# A nanobody against a DUF503 domain-containing protein

The surface this nanobody covers is mostly β-strand, with small and hydrophobic side chains beside acidic ones and loops at the margins. It belongs to a DUF503 domain-containing protein from an Acidobacteriota bacterium. Every structure and binding outcome here comes from computation, and nothing has been measured.

Target sequence: MCVVEIHLIGSHSLKEKRRVLRRLKDQIRAKFNIAVAEIDHQDLWQRATLGMVSISSSREPLEACFSKVRAILEREIPGDLASFHVEFLS

Starting nanobody: QVQLVESGGGSAQPGGSLRLSCAVSGSFNLVLLMGWFRQAPGKQRELVARILSVLDRKNYADSVKGRFTISRDNGWNTVYLQSNSLKPEDSAVYYCNVVVYLAGINELEDYWGQGTQVTVSS

This is the structural model for those sequences.
């Protein structure tokens, strides 16, 4: 499972935040078998928390998957990725 | 489905304490978040405290830091809010919130309790 904190420094409205988050979630869902949602429900237009879950019979495909997710986030929102934490549960 | 049952609300004097509990039952695979929100009349719902399952990370609203403590049981079936040094401005309906993973549909789903009233006399 993975939890990501994002600081949208250029966002000036909740609408701009929602548009960016929808684009990111759609890109992640299009490339990976990952359940993804905004999970913190704070009405902060410059902050968001994404939750992600992926299941595999082994750890290595999950590590590769979340490495690629991290690369997408760094490309799409450069400088806005505040934290990226992954836990592997058995 | 997932059901949330809140308890522990009620009336308190200023400086008093209440312990809120939220029991989570039903079919789900993993918990990502457990939290408490509150809403006073005429105000927007605000986060009070949350626990993220990743690293067991806890966050608190500035208005409750040092007074409220969020905790959970080892099985992620119950979340608690120990509310100390209560003030009249803490009066609100308190809602439990959980986000869970449902493997059968490969989705993250968000559930809310019915709310429990906390009233701190002035």
């Amino acid at each position: 499972m993975c939890v990501v904190e994002i600081h949208l420094i250029g966002s000036h409205s909740l609408k701009e935040k929602r548009r960016v988050l929808r684009r990111l979630k759609d890109q992640i869902r299009a490339k990976f078998n990952i359940a993804v949602a905004e999970i913190d429900h704070q009405d902060l237009w410059q902050r968001a928390t994404l939750g992600m879950v992926s299941i595999s019979s082994s750890r290595e495909p999950l590590e590769a998957c979340f490495s690629k997710v991290r690369a997408i986030l760094e490309r799409e929102i450069p400088g806005d990725l505040a934290s990226f934490h992954v836990e592997f549960l058995s | 489905q997932v059901q949330l049952v809140e308890s522990g609300g009620g009336s308190a004097q200023p400086g008093g304490s209440l312990r809120l509990s939220c029991a989570v039952s039903g079919s789900f695979n993993l918990v990502l978040l457990m939290g408490w929100f509150r809403q006073a009349p005429g105000k927007q719902r605000e986060l009070v405290a949350r626990i993220l399952s990743v690293l067991d990370r806890k966050n608190y609203a500035d208005s409750v830091k040092g007074r409220f403590t969020i905790s959970r049981d080892n099985g992620w079936n119950t979340v608690y809010l120990q509310s100390n040094s209560l003030k009249p401005e803490d009066s609100a309906v308190y809602y439990c919130n959980v986000v869970v993973y449902l493997a059968g549909i490969n989705e993250l789903e968000d559930y809310w309790g019915q709310g429990t009233q906390v009233t701190v006399s002035s």

Residues are numbered sequentially along each chain, not by an antibody scheme. All mutations are in the binder, and each mutant is built on and compared with the running best, initially the starting nanobody.

## R50K, L55R, E107L and L108Y

In the model, do these mutations tighten or loosen the complex?

Result: They loosen it greatly, leaving no reliable binding mode. Binder Arg50 loses the guanidinium that paired with target Glu5 and Asp40, while a bulky tyrosine replaces the CDR3 leucine lying against target Ala35, Val36, Ala37 and Gly51. Either change could be costly.

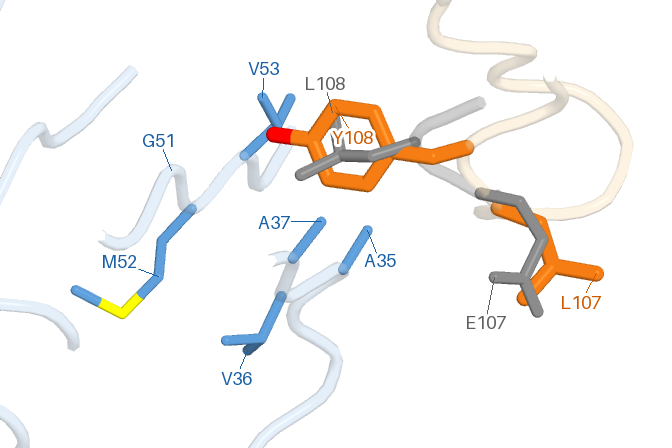
L108Y and E107L near target Ala35 to Ala37, with old side chains gray, new ones orange and target residues blue. Here and below, any dashes link polar atoms that lie close in one sampled model; the description keeps to bonds found in a majority of the models.

## N97R and Y101R

Do N97R and Y101R improve predicted recognition of the target?

Result: No, it worsens sharply, and no convincing complex forms. Binder Asn97 only grazes target His41, but the Tyr101 ring rests on target Ala35, Val53 and Ile55, a nonpolar patch probably ill suited to arginine.

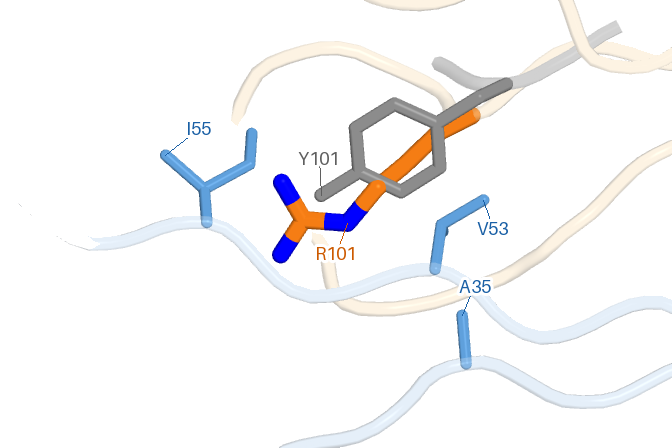
Y101R beside target Ala35, Val53 and Ile55.

## V54K and L108F

Could V54K and L108F give a tighter modelled hold?

Result: No, a looser one, with placement uncertain. Lysine brings charge where CDR2 Val54 meets target Met1, Val3 and His85, and phenylalanine may be too large where binder Leu108 meets the strands.

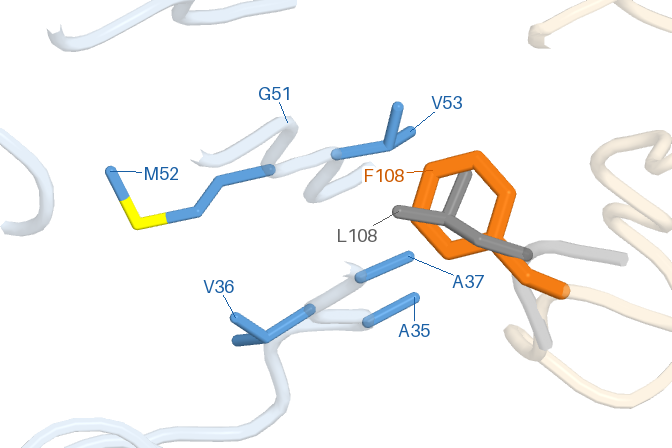
L108F beside target Ala35 to Ala37 and Gly51.

## L33A and L108I

Is the L33A/L108I mutant likely to gain or lose affinity?

Result: It is predicted to gain, and becomes the running best. Binder Ile108 keeps target Ala35 to Ala37 but leaves Gly51; its branched shape may suit this strand. Binder Ala33 gives up target Ile39, as does binder Val99, while binder Leu32 picks it up. At target Glu5, binder Arg57 makes contact and binder Arg50 loses its salt bridge. Neither mutation can be credited alone.

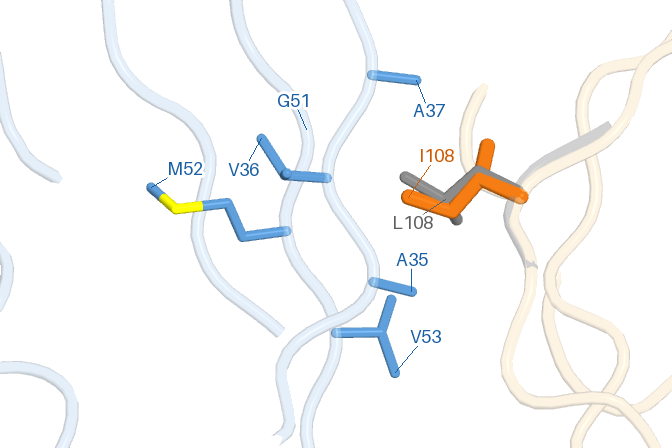
L108I beside target Ala35 to Ala37 and Gly51.

## L55R and Y101F

How does L55R/Y101F compare with the running best in predicted affinity?

Result: It matches closely and is not kept. Binder Phe101 retains the tyrosine's contacts, suggesting the hydroxyl is dispensable. Binder Arg55 only brushes target His85, where leucine sat more closely, and binder Arg57 nears the like-charged target Arg47.

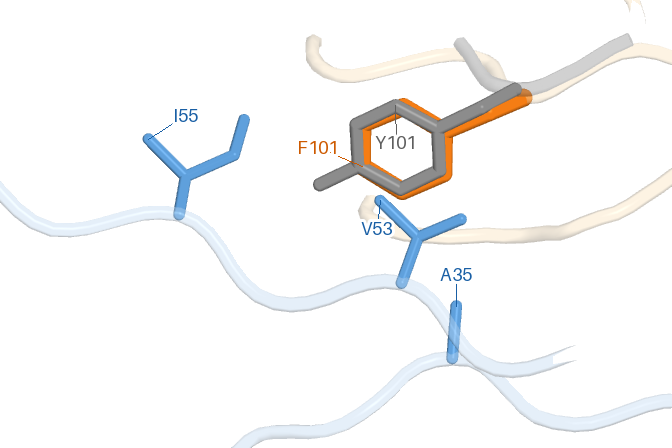
Y101F beside target Ala35, Val53 and Ile55.

## Y101F and E107W

Do Y101F and E107W tighten or loosen the modelled complex?

Result: Neither; it is about unchanged, and the running best stands. Binder Phe101 again covers the nonpolar patch. Binder Trp107 reaches target Arg29, whereas glutamate merely skimmed target Ala35, but the added contact brings no net gain.

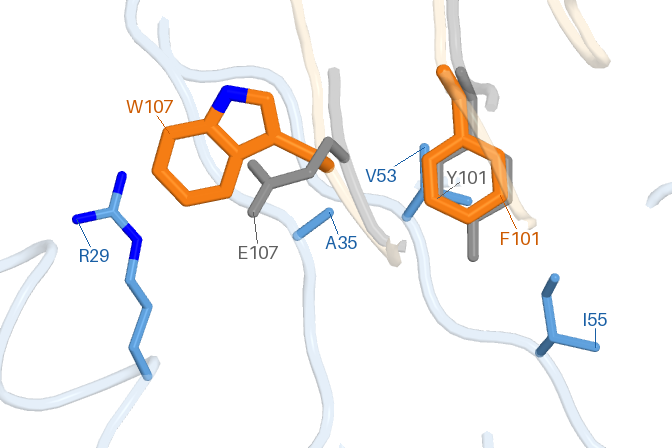
Y101F and E107W with target Arg29, Ala35, Val53 and Ile55.

## L30V, D56S, I108L and E109Y

Does this set confer better computed recognition?

Result: No, recognition worsens. The shorter binder Val30 keeps target Met1 and Leu89 but loses Val53, and the salt bridge from binder Arg50 to target Asp40 disappears. Both losses may contribute. Binder Leu108 keeps isoleucine's partners, while positions 56 and 109 stay clear of the target.

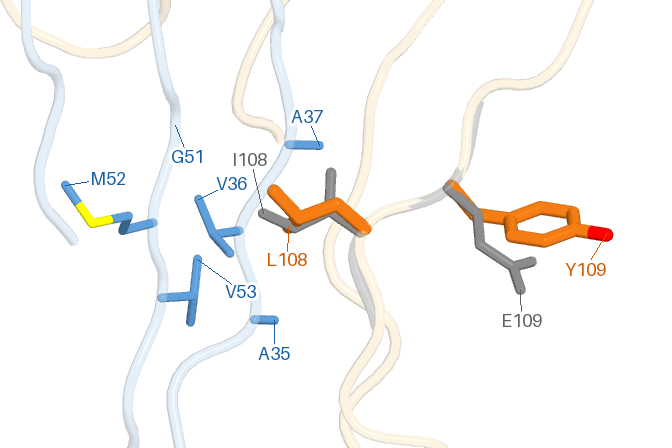
I108L and E109Y with target Ala35 to Ala37.

## L55M, R57P, Y101I and I108F

Could these mutations give a tighter predicted hold?

Result: No, a much looser one, without a dependable pose. Proline cannot replace binder Arg57's salt bridge to target Glu5, and may distort CDR2. Binder position 101 also loses its ring while 108 gains one, so several causes are plausible.

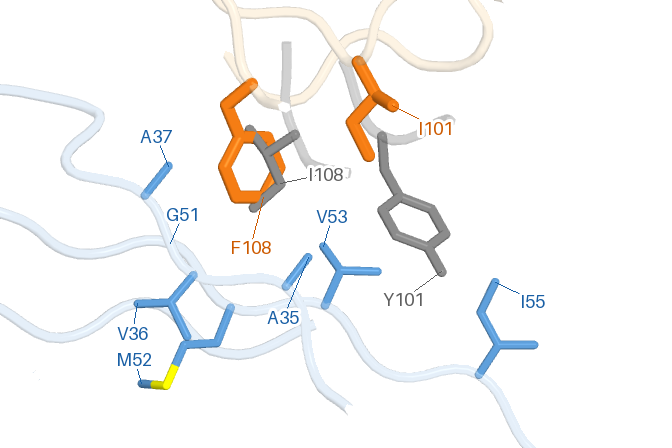
I108F and Y101I with target Ala35 to Ala37, Val53 and Ile55.

## R57H, N59K, Y101M and N106M

Is this mutant likely to gain or lose affinity?

Result: A large loss is predicted, and the binder finds no settled position. Besides its ring at 101, it gives up the side chains that form a salt bridge to target Glu5 (Arg57) and hydrogen bonds to target Asp40 (Asn59) and Asn33 (Asn106).

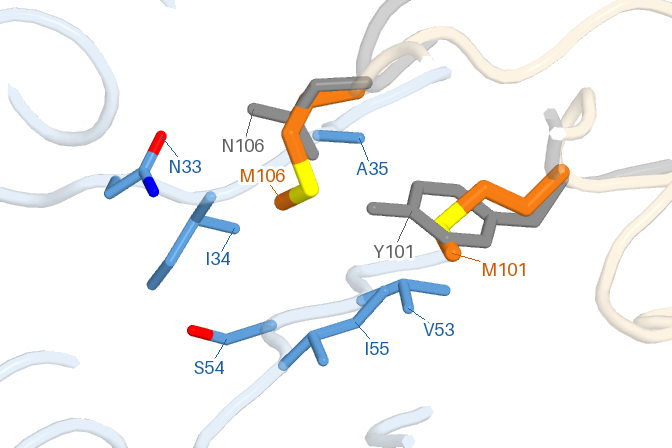
N106M and Y101M with target Asn33, Ala35, Val53 and Ile55.

## L30F, L52R, L55K and Y101V

How does this mutant's predicted affinity compare with the running best?

Result: It falls far short, with no credible complex. Charges replace the CDR2 leucines touching target Ile39 and His85, binder position 30 grows, and valine probably covers too little of the patch beneath binder Tyr101.

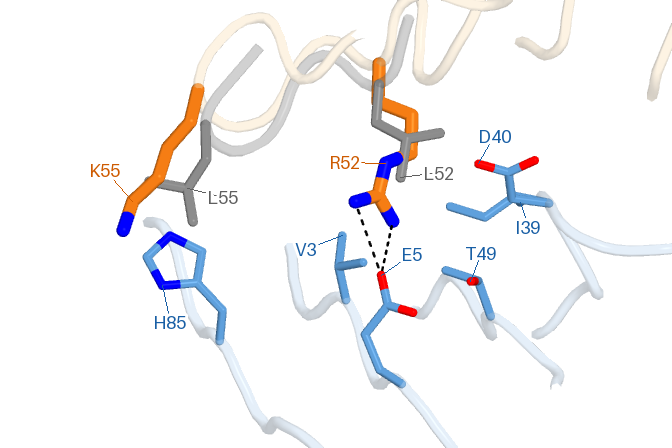
L52R and L55K with target Glu5, Ile39, Asp40 and His85.

## Y101H and N106K

In the model, do Y101H and N106K tighten or loosen the complex?

Result: They loosen it. Binder His101, a smaller and more polar ring, keeps target Val53 and Ile55 but loses Ala35. Binder Lys106 drops the hydrogen bond to target Asn33. Binder Leu30 and Leu52 also lose contacts, hinting at a shifted fit.

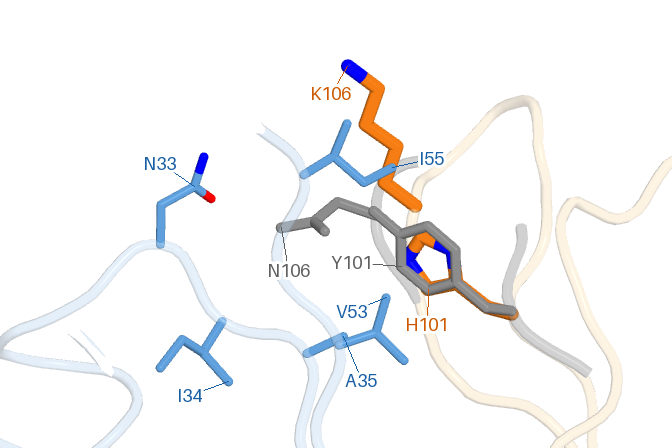
Y101H and N106K with target Asn33, Ala35, Val53 and Ile55.

## S53I and Y101I

Do S53I and Y101I improve predicted recognition?

Result: No, it deteriorates greatly, leaving the pose unresolved. Isoleucine at binder 101 is hydrophobic but not flat, so ring shape may matter. However, enlarging binder Ser53, which just reaches target Met1, could also interfere.

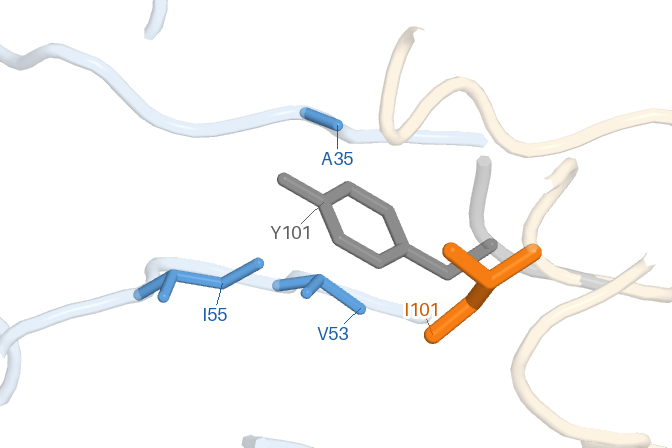
Y101I beside target Ala35, Val53 and Ile55.

## L55I, N59V, Y101S and I108L

Could these mutations give a tighter computed hold?

Result: No, a far looser one, with no trustworthy docking. Serine is probably too small and polar to stand in for binder Tyr101, and valine's side chain cannot make binder Asn59's hydrogen bond to target Asp40.

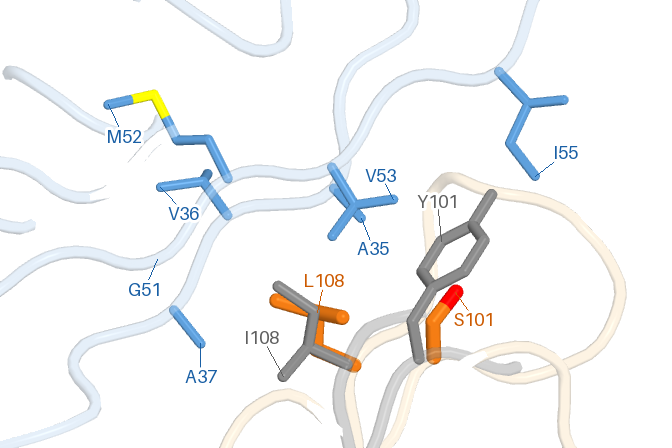
I108L and Y101S with target Ala35 to Ala37, Val53 and Ile55.

## N106R and I108L

Is N106R/I108L likely to gain or lose affinity?

Result: It is predicted to lose. Binder Arg106 only skims target Asn33 and Ala35, without asparagine's hydrogen bond, perhaps because it is too long. Binder Leu108 touches the same residues as isoleucine, though it may share the cost.

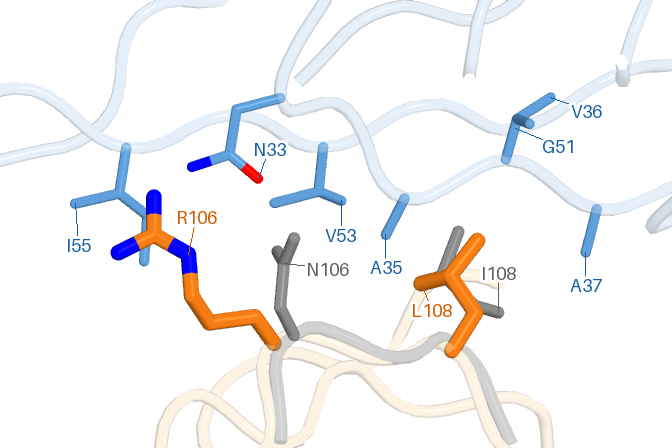
I108L and N106R with target Asn33 and Ala35 to Ala37.

## L55R, K58T, V99I and G104A

How does this mutant compare with the running best in predicted affinity?

Result: It does better and becomes the running best. CDR3 Ile99 sits against target Ile39, which valine hardly reached, so its extra carbon is a plausible contributor. Binder Val54 adds target Glu87, and binder Asn59 settles against target Asp40 as binder Arg50 loses its salt bridge there. Binder Arg55 only grazes target His85, and Thr58 and Ala104 make no lasting contact.

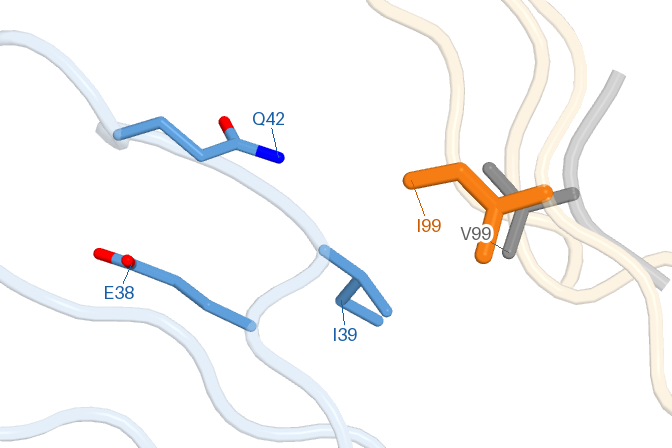
V99I beside target Glu38, Ile39 and Gln42.

## D56S, T58K, A104G and I108L

Do these mutations tighten or loosen the modelled complex?

Result: They loosen it, though the contacts do not show why. Binder positions 56, 58 and 104 stay off the target, and Leu108 keeps isoleucine's partners. Every mutant restoring that leucine has fared worse, but always with other mutations present.

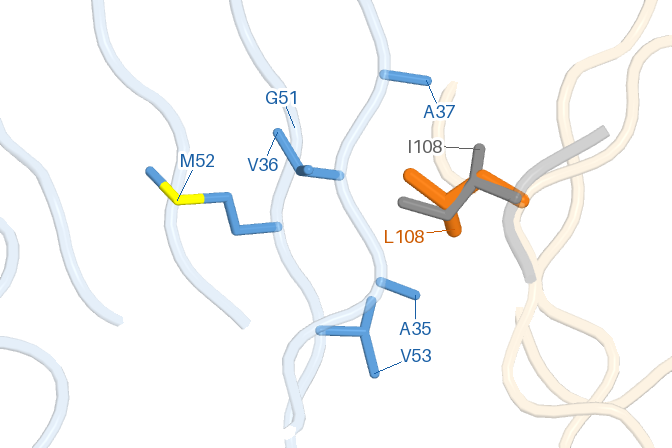
I108L beside target Ala35 to Ala37.

## L30F, A33L, V54A and I99L

Does this set improve computed recognition?

Result: No, it worsens greatly, and the model cannot place the binder reliably. Alanine probably cannot span target Met1, Val3, His85 and Glu87 as binder Val54 does. Leucines at binder 33 and 99 may also disturb the fit around target Ile39.

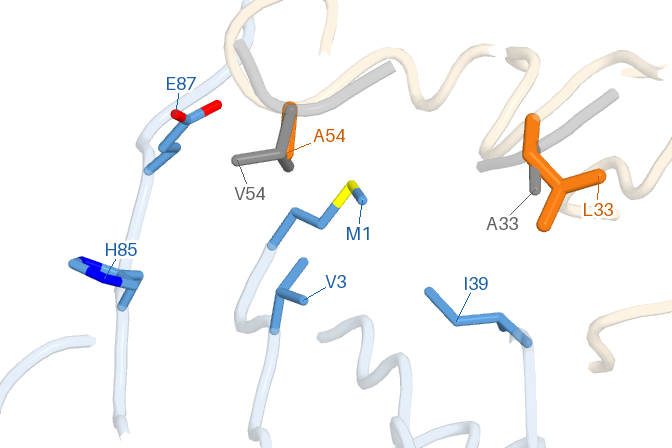
V54A and A33L with target Met1, Val3, Ile39, His85 and Glu87.

## R55Q, N59K, I99N and Y101R

Could these mutations give a tighter predicted hold?

Result: No, a much looser one, with no clear binding mode. Polar side chains replace binder Ile99 and Tyr101, probably leaving hydrophobic target surface poorly covered, and binder Asn59, the hydrogen-bond partner of target Asp40, is replaced too.

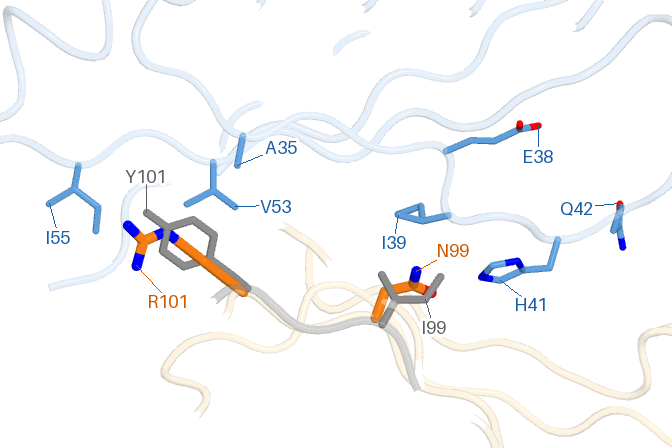
Y101R and I99N with target Ala35, Ile39, Val53 and Ile55.

## What this target wants from a binder

The best design carries L33A, L55R, K58T, V99I, G104A and L108I. It is predicted to bind far better than the starting nanobody, with moderate confidence in its interface.

Final nanobody: QVQLVESGGGSAQPGGSLRLSCAVSGSFNLVLAMGWFRQAPGKQRELVARILSVRDRTNYADSVKGRFTISRDNGWNTVYLQSNSLKPEDSAVYYCNVIVYLAAINEIEDYWGQGTQVTVSS

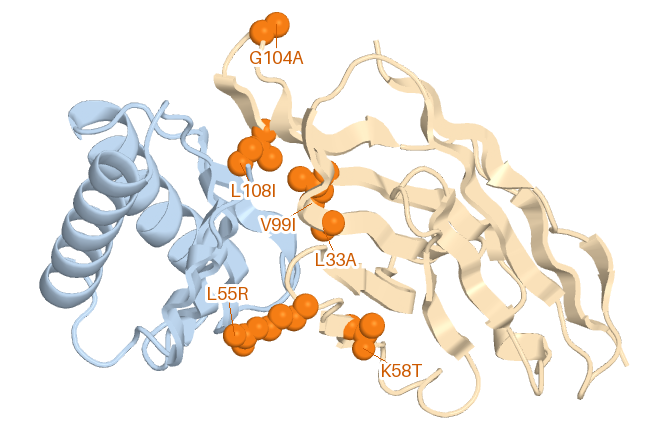
The final complex, with the target pale blue, the binder pale orange and side chains that differ from the start as orange spheres.

Because mutations came in groups, preferences at single positions are inferences. The predictions favor tyrosine or phenylalanine at binder 101, over target Ala35, Val53 and Ile55, and isoleucine at binder 108, along target Ala35 to Ala37. They favor aliphatic side chains at binder 32, 52 and 99 around target Ile39, with a small residue at binder 33. Binder Val54 covers target Met1 and Val3, and binder Leu30 meets target Leu89.

The favored polar partners are binder Arg57 for target Glu5, Asn59 for target Asp40, Asn106 for target Asn33, and Arg50 for the backbone of target Ile39. Binder positions 55 and 107 appear more forgiving.

The predictions argue against losing the aromatic ring at binder 101, adding one at 30 or 108, placing charged or polar side chains at 52, 54 or 99, and replacing the hydrogen-bonding asparagines at 59 and 106.